Designing a minibinder against a beetle Pre-C2HC domain

The chemical problem at this site is to cover a β-sheet surface where greasy side chains sit among arginines, lysines and histidines, without burying polar groups that have no partner. The target is a Pre-C2HC domain-containing protein from Acanthoscelides obtectus, possibly just one domain of it, and the binder has 66 residues. All structures and effects described here come from computation, not experiment.

Target sequence: MPHHTFPLPSERNIHAVIRGVHATLSEIEIKEELQQRGYSPLHIIRLKRGGGVPMPLVVVILPKIEKSQQLFNEHELLGLAIRVEVQKNSRLIG

Starting binder: PSRRRLILEVEIDGITYYFVLYFDEEEGEEPEIEENSDGEPSPEIEEIIRFALDFLRRFFREFFNQ

Backbone model:
Amino acid sequence: MPHHTFPLPSERNIHAVIRGVHATLSEIEIKEELQQRGYSPLHIIRLKRGGGVPMPLVVVILPKIEKSQQLFNEHELLGLAIRVEVQKNSRLIG
Amino acid sequence: PSRRRLILEVEIDGITYYFVLYFDEEEGEEPEIEENSDGEPSPEIEEIIRFALDFLRRFFREFFNQ
């Protein structure tokens, strides 16, 4: 299968943090729900502190396509109230 | 010398990484990998982790500096 030459990951992918994802939800459950909503998550990464202690924070990496932009409008996942936060950029003013 | 820190643990593609989060560091700081990580992260994975660390630094800095 051919591989394409891609720009830097931050230029070809969307990086987001989803807050409010209770630690009991698995990455598989999150992936399946996002796929059911039409997203194509490239990575779903539960953030944990030392000792394997999960935090209610999940990083989601999506392709930079129109559908992926809809993720930022999601306010609920698997019955939980969530907040999707975008990659902070240098737009400093405003 | 009690510099506050937290160890971030992530597993990606079966590989576990441990990174040090220092609450007083600026955004964009190169992540410090712990010696007990299962391997070195690829540039793509390191970028993902730096993104997450930058987010956590802002959140925790507000909490601990105020």

The binder's first strand pairs with the backbone of target Lys48 and Gly50, while its helix lies across target Val17, Leu47, Leu57 and Val59. Every substitution is in the binder. Each mutant is made from and compared with the working design, the best so far, which is initially the starting binder.

Glu9 to Asp with Glu44 to Asp gives a predicted loss. Asp9, on the strand, keeps its backbone hydrogen bond to target Lys48 but loses the packing on that residue and the bond to target Gly51, probably because it is shorter. Asp44, on the helix, gains a salt bridge to target Arg12 and contact with target Pro9, which evidently do not rescue the pair.

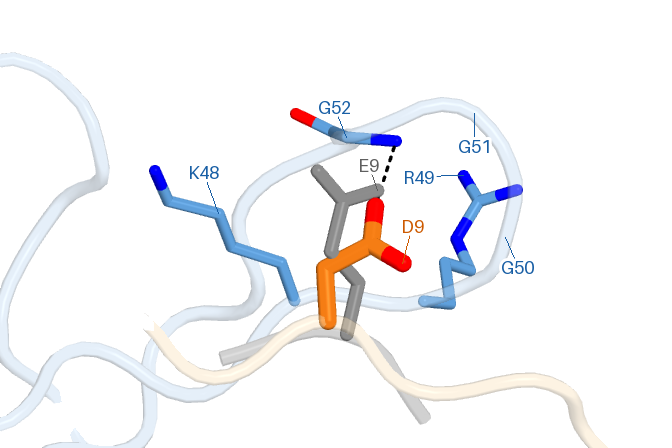
Glu9 to Asp beside target Lys48, Gly51 and Gly52, with the old side chain in gray, the new in orange and target residues in blue. The close-ups each come from a single predicted structure, whose polar contacts are dashed; the text goes by what most predictions agree on, which may be fewer bonds.

The mutant combining Glu27 to Asp and Phe51 to Tyr underperforms in silico. Helix residue Phe51 rests on target His15, Ala16, Val17, Val59 and Gln87. Tyrosine bonds to target Asn89 but gives up Ala16, Val17 and Val59, and that lost nonpolar cover may be the cost. Loop residue 27 loses only a faint contact with target Lys88.

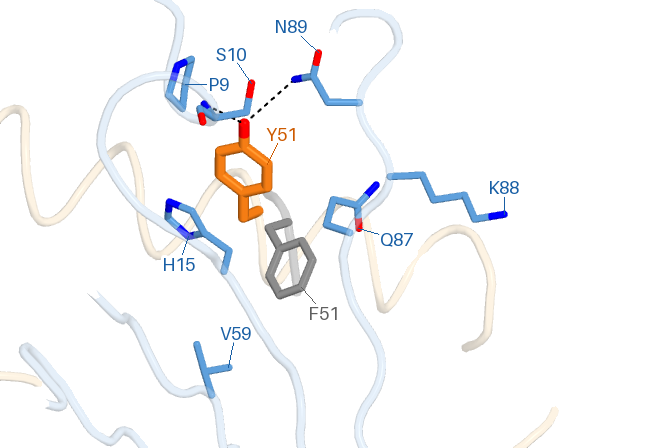
Phe51 to Tyr near target His15, Val59, Gln87 and Asn89.

Ile7 to Glu with Phe55 to Tyr yields a predicted gain and becomes the working design. On the helix, Tyr55 still covers target Val17 and Leu57 and now hydrogen bonds to target Glu85, a sensible arrangement where a nonpolar patch meets a charged rim. Glu7 stops packing on target Gly50 but keeps the backbone bond. Neither substitution can be credited alone.

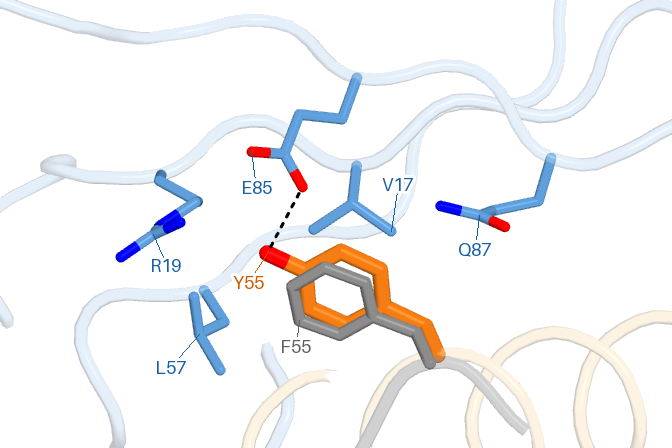
Phe55 to Tyr among target Val17, Arg19, Leu57 and Glu85.

With Leu8 to Met and Ile12 to Asn, both on the strand, the binder is less likely to bind, by the model. Met8 improves on leucine's loose contacts, reaching target Leu47, Lys48 and Met55. Asn12, however, hardly reaches target Ile45, on which isoleucine rested. A polar amide facing that hydrocarbon is the likelier liability.

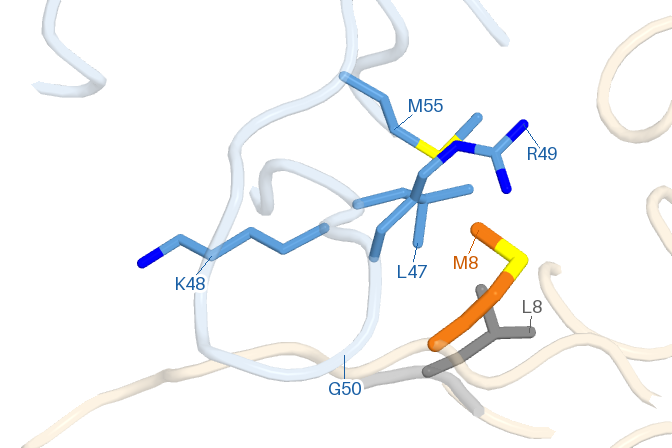
Leu8 to Met beside target Leu47, Lys48 and Met55.

Glu9 to Trp with Glu44 to Trp is predicted to destabilize the complex severely. Trp9 spreads over the target's glycine loop but loses the hydrogen bonds to the Gly51 and Gly52 backbone, and Trp44 replaces a hydrogen bond to target His43 with packing. Binder Val10 and Leu56 also leave target Leu47. Bulk seems a poor exchange for these polar contacts.

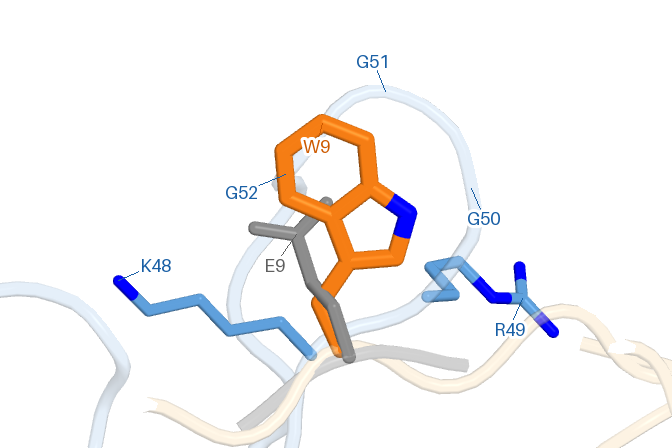
Glu9 to Trp along target Lys48 through Gly52.

A predicted loss follows from Glu7 to Ser with Glu47 to Ile. Ser7 preserves the backbone bond to target Gly50. On the helix, Ile47 trades faint contacts with target Ser10, His15 and Lys88 for packing on target Pro9. Meanwhile binder Glu9 and Val10 lose packing, suggesting that the strand sits less snugly.

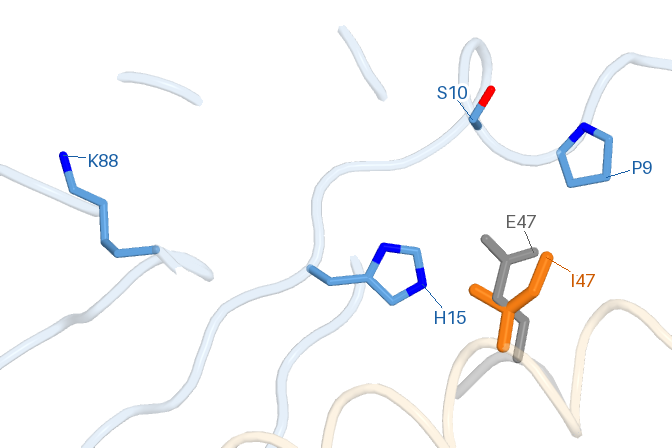
Glu47 to Ile near target Pro9, Ser10, His15 and Lys88.

Val10 to Tyr with Leu56 to Lys produces a large predicted loss, and the model cannot place this mutant reliably. Val10 had packed on target Ile45 and Leu47, and Leu56 on target Leu47 and Met55. Crowding by the ring or burial of the charge could be responsible, but no new contacts can be trusted.

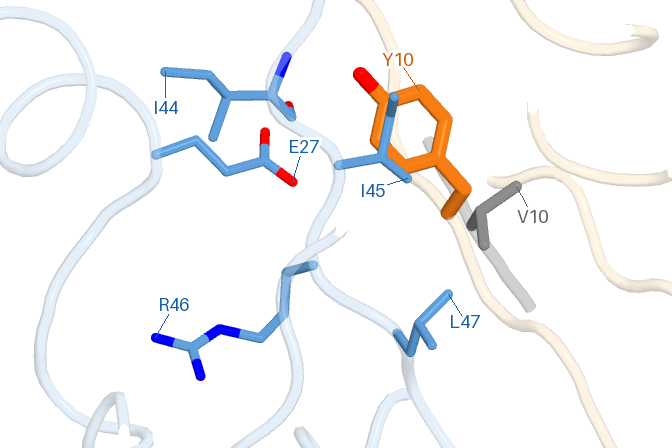
Val10 to Tyr, laid onto the earlier design's pose, beside target Ile45, Arg46 and Leu47.

Ile12 to Tyr with Glu47 to Asp underperforms badly in silico. Tyr12 keeps target Ile45 and adds a hydrogen bond to target His43, while Asp47 remains peripheral. Yet binder Glu9 loses packing on target Lys48 and Gly52, and Val10 leaves target Leu47. The larger ring may gain its contacts by displacing the strand.

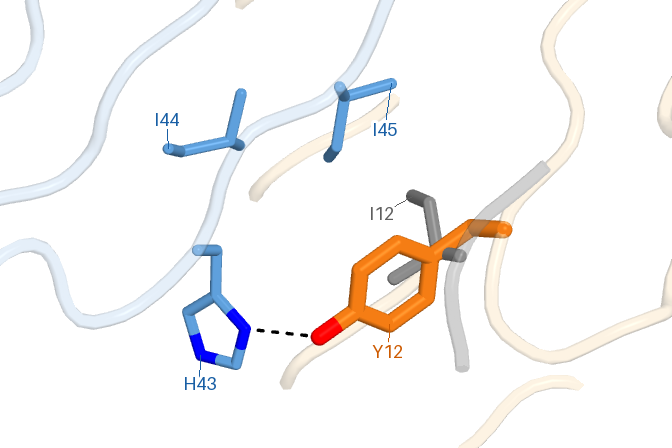
Ile12 to Tyr beside target His43, Ile44 and Ile45.

Leu8 to Phe with Val20 to Ile is predicted to stabilize the complex, and the working design takes both. Phe8 packs on target Arg49 and Met55, which leucine only brushed; a flat ring suits both arginine and methionine. Binder Phe63 gains target Met55 and Leu57, and Glu62 forms a salt bridge to target Arg19 as Phe59 leaves it. Ile20, on the second strand, has no lasting target contact, though it could help internally.

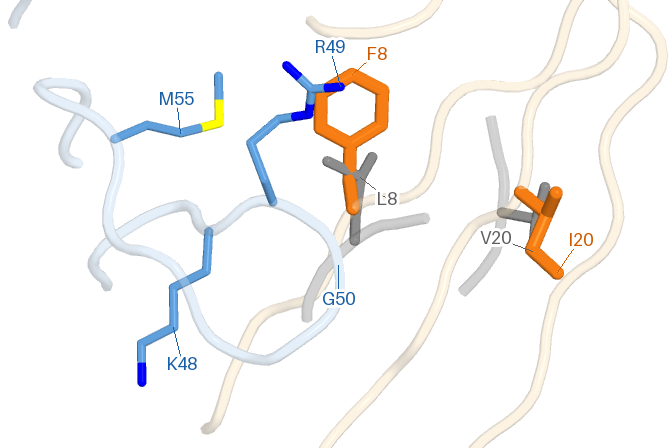
Leu8 to Phe, made with Val20 to Ile, near target Arg49 and Met55.

Glu47 to Lys with Phe51 to Leu leaves the binder much less likely to bind, by the model. Leu51 contacts target His15 and Gln87 but abandons target Ala16, Val17 and Val59, apparently too small to span the patch. Lys47 finds no stable partner, and its positive charge may be unwelcome on this basic surface.

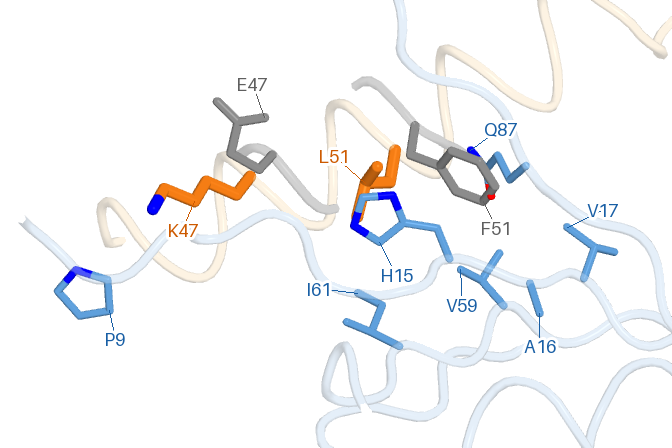
Phe51 to Leu and Glu47 to Lys, with target His15, Ala16, Val17, Val59 and Gln87.

Phe8 to Ile with Glu44 to Ile brings a predicted loss. Ile8 gives up the ring's packing on target Arg49 and only grazes target Met55, while Ile44 cannot hydrogen bond to target His43. The salt bridge from binder Glu62 to target Arg19 also disappears. Either substitution could be costly.

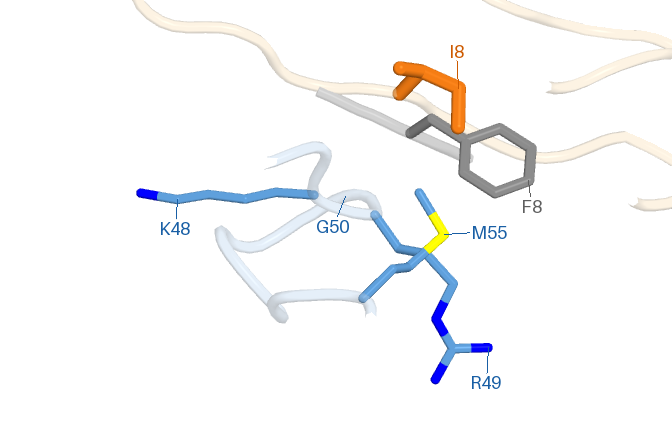
Phe8 to Ile near target Arg49 and Met55.

Ile49 to Leu with Ala52 to Ile outperforms the working design in silico and replaces it. Both lie on the helix. Leu49 makes no lasting target contact, and Ile52 adds only a light touch on target Ile45 to alanine's weak contacts with target Leu47 and Val59. Binder Phe8 now reaches target Leu47, so better seating is plausible, but the substituted residues' own contacts explain little.

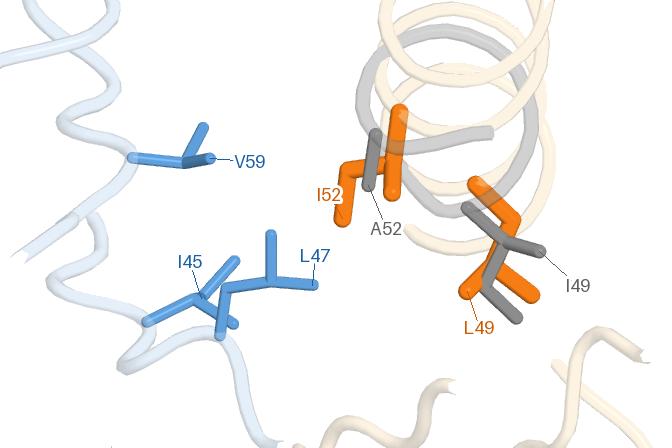
Ala52 to Ile, made with Ile49 to Leu, facing target Ile45, Leu47 and Val59.

Asp54 to Asn with Arg57 to Ala is predicted to destabilize the complex. Neither original helix residue holds the target, and Asn54 merely skims target Gln87. Binder Tyr55 loses its packing on target Leu57 and a hydrogen bond to target Arg19, and Phe8 leaves target Leu47. The effect looks indirect, perhaps a shift of the helix.

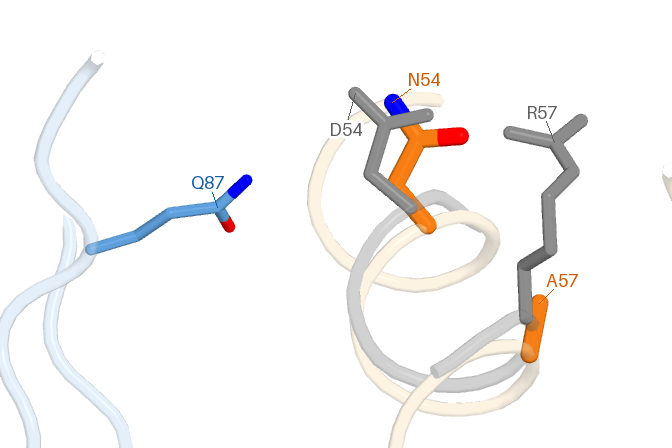
Asp54 to Asn, made with Arg57 to Ala, with target Gln87.

Glu7 to Ser with Phe51 to Tyr makes no appreciable predicted difference, so the working design stays. Ser7 again keeps its backbone bond. This time Tyr51 retains target Val17 and Val59 while bonding to target Gln87. Set against the earlier Tyr51 mutant, this suggests that the hydroxyl is tolerable when the ring stays on those valines.

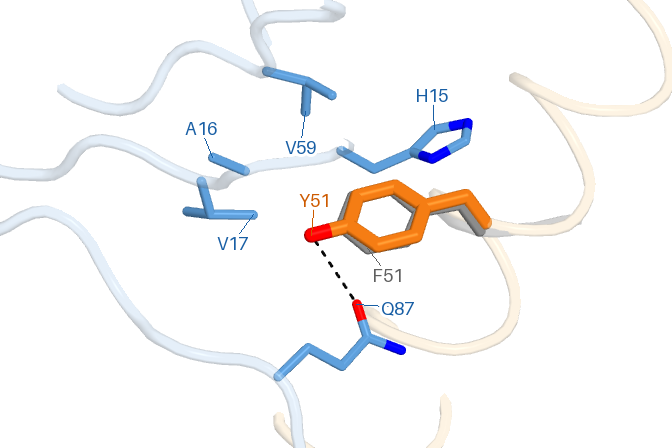
Phe51 to Tyr among target His15, Val17, Val59 and Gln87.

Tyr18 to Arg with Glu27 to Pro performs about equally in silico and is not adopted. These positions, on the second strand and a loop, make no sustained target contact before or after, consistent with the neutral result.

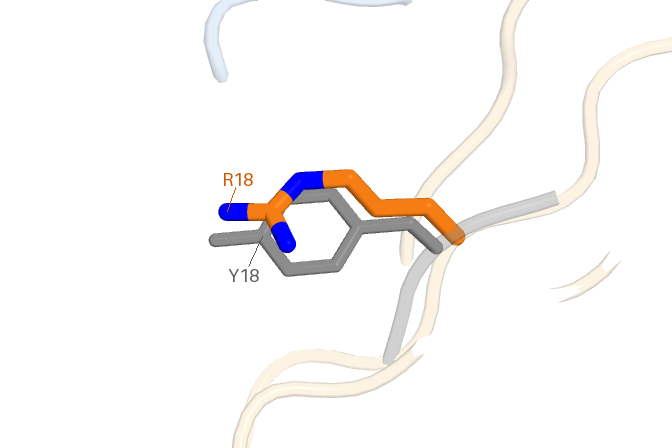
Tyr18 to Arg, with no target residue close enough to draw.

Gly28 to Asn with Arg58 to Glu leaves predicted binding essentially unchanged and is also set aside. Loop residue 28 stays off the interface, and helix residue 58 swaps a glancing contact with target Lys88 for one with target Asn89. The reversed charge probably remains largely in solvent.

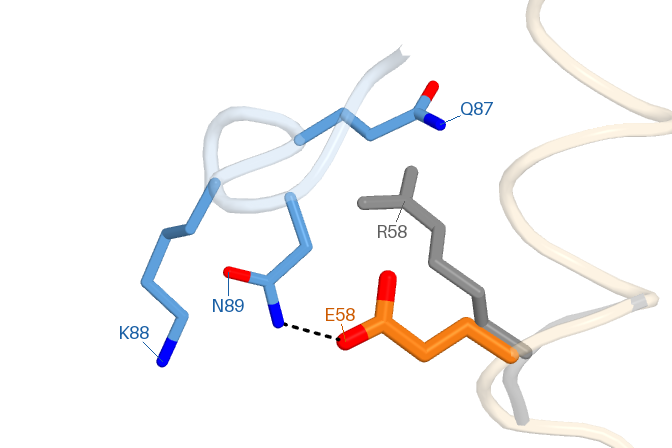
Arg58 to Glu near target Gln87, Lys88 and Asn89.

Tyr55 to His with Phe63 to Trp is about as likely to bind, by the model, and is not carried forward. His55 still covers target Val17 and Leu57 but loses the bonds to target Arg19 and Glu85. Trp63 covers target Arg19, Met55 and Leu57 as phenylalanine did, without the backbone bond to target Arg49. Ring packing may matter more than these bonds, unless the substitutions offset each other.

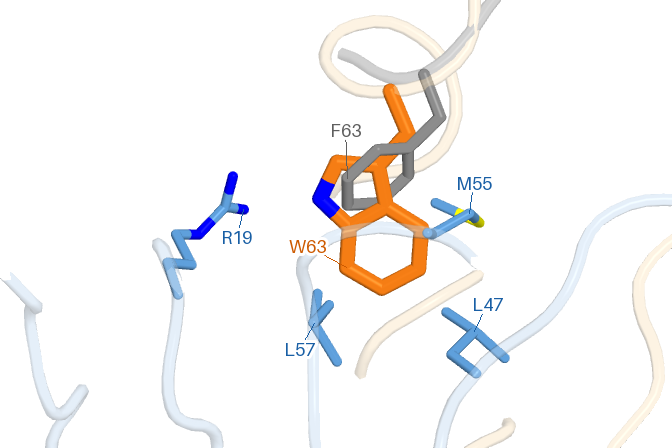
Phe63 to Trp beside target Arg19, Met55 and Leu57.

Val10 to Ala with Phe59 to Tyr causes a large predicted loss. Alanine scarcely reaches target Ile45 and Leu47, and neighboring binder residues Phe8 and Glu9 lose packing too. Helix residue 59 gives up only a marginal contact with target Arg19, so a hollow beneath the strand is the more plausible cause.

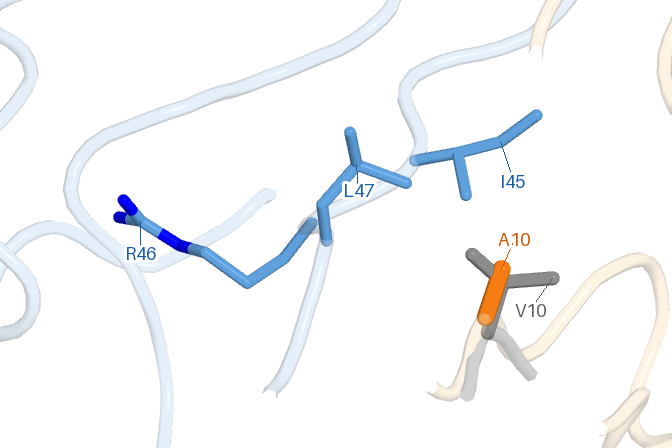
Val10 to Ala beside target Ile45, Arg46 and Leu47.

The best design overall carries Ile7 to Glu, Leu8 to Phe, Val20 to Ile, Ile49 to Leu, Ala52 to Ile and Phe55 to Tyr. It far outperforms the starting binder in silico, with a confidently modelled interface.

Final binder: PSRRRLEFEVEIDGITYYFILYFDEEEGEEPEIEENSDGEPSPEIEEILRFILDYLRRFFREFFNQ

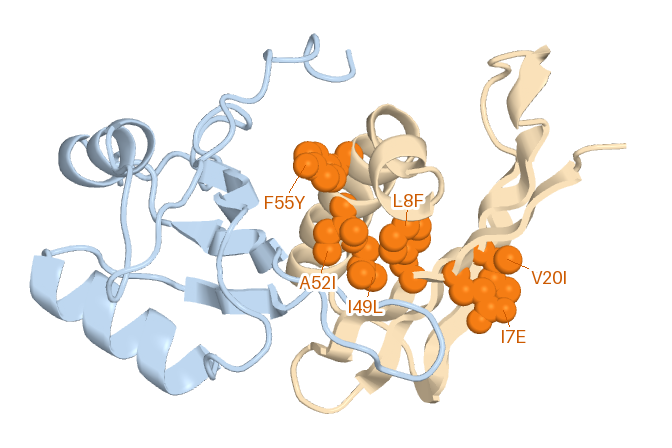
The final complex, with the target pale blue, the binder pale orange and side chains that differ from the start as orange spheres.

The predictions favor a binder strand paired with target Lys48 and Gly50, with the caveat that every substitution was tested alongside another. On that strand they favor an aromatic ring at 8 against target Leu47, Arg49 and Met55, glutamate at 9 reaching the glycine loop, and branched aliphatic residues at 10 and 12 over target Ile45. On the helix they favor rings at 51, 55 and 63 covering target Val17, Val59, Leu57 and Met55, with aliphatic residues at 48, 52 and 56. Binder glutamates at 44, 47 and 62 complement target His43, Arg12 and Arg19, while binder positions 7, 18, 27, 28 and 58 appear more forgiving. The modelled results argue against shrinking or enlarging binder residue 10, placing asparagine or tyrosine at 12, removing the ring at 51, putting positive charge at 47 or 56, and trading the glutamates at 9 and 44 for bulk.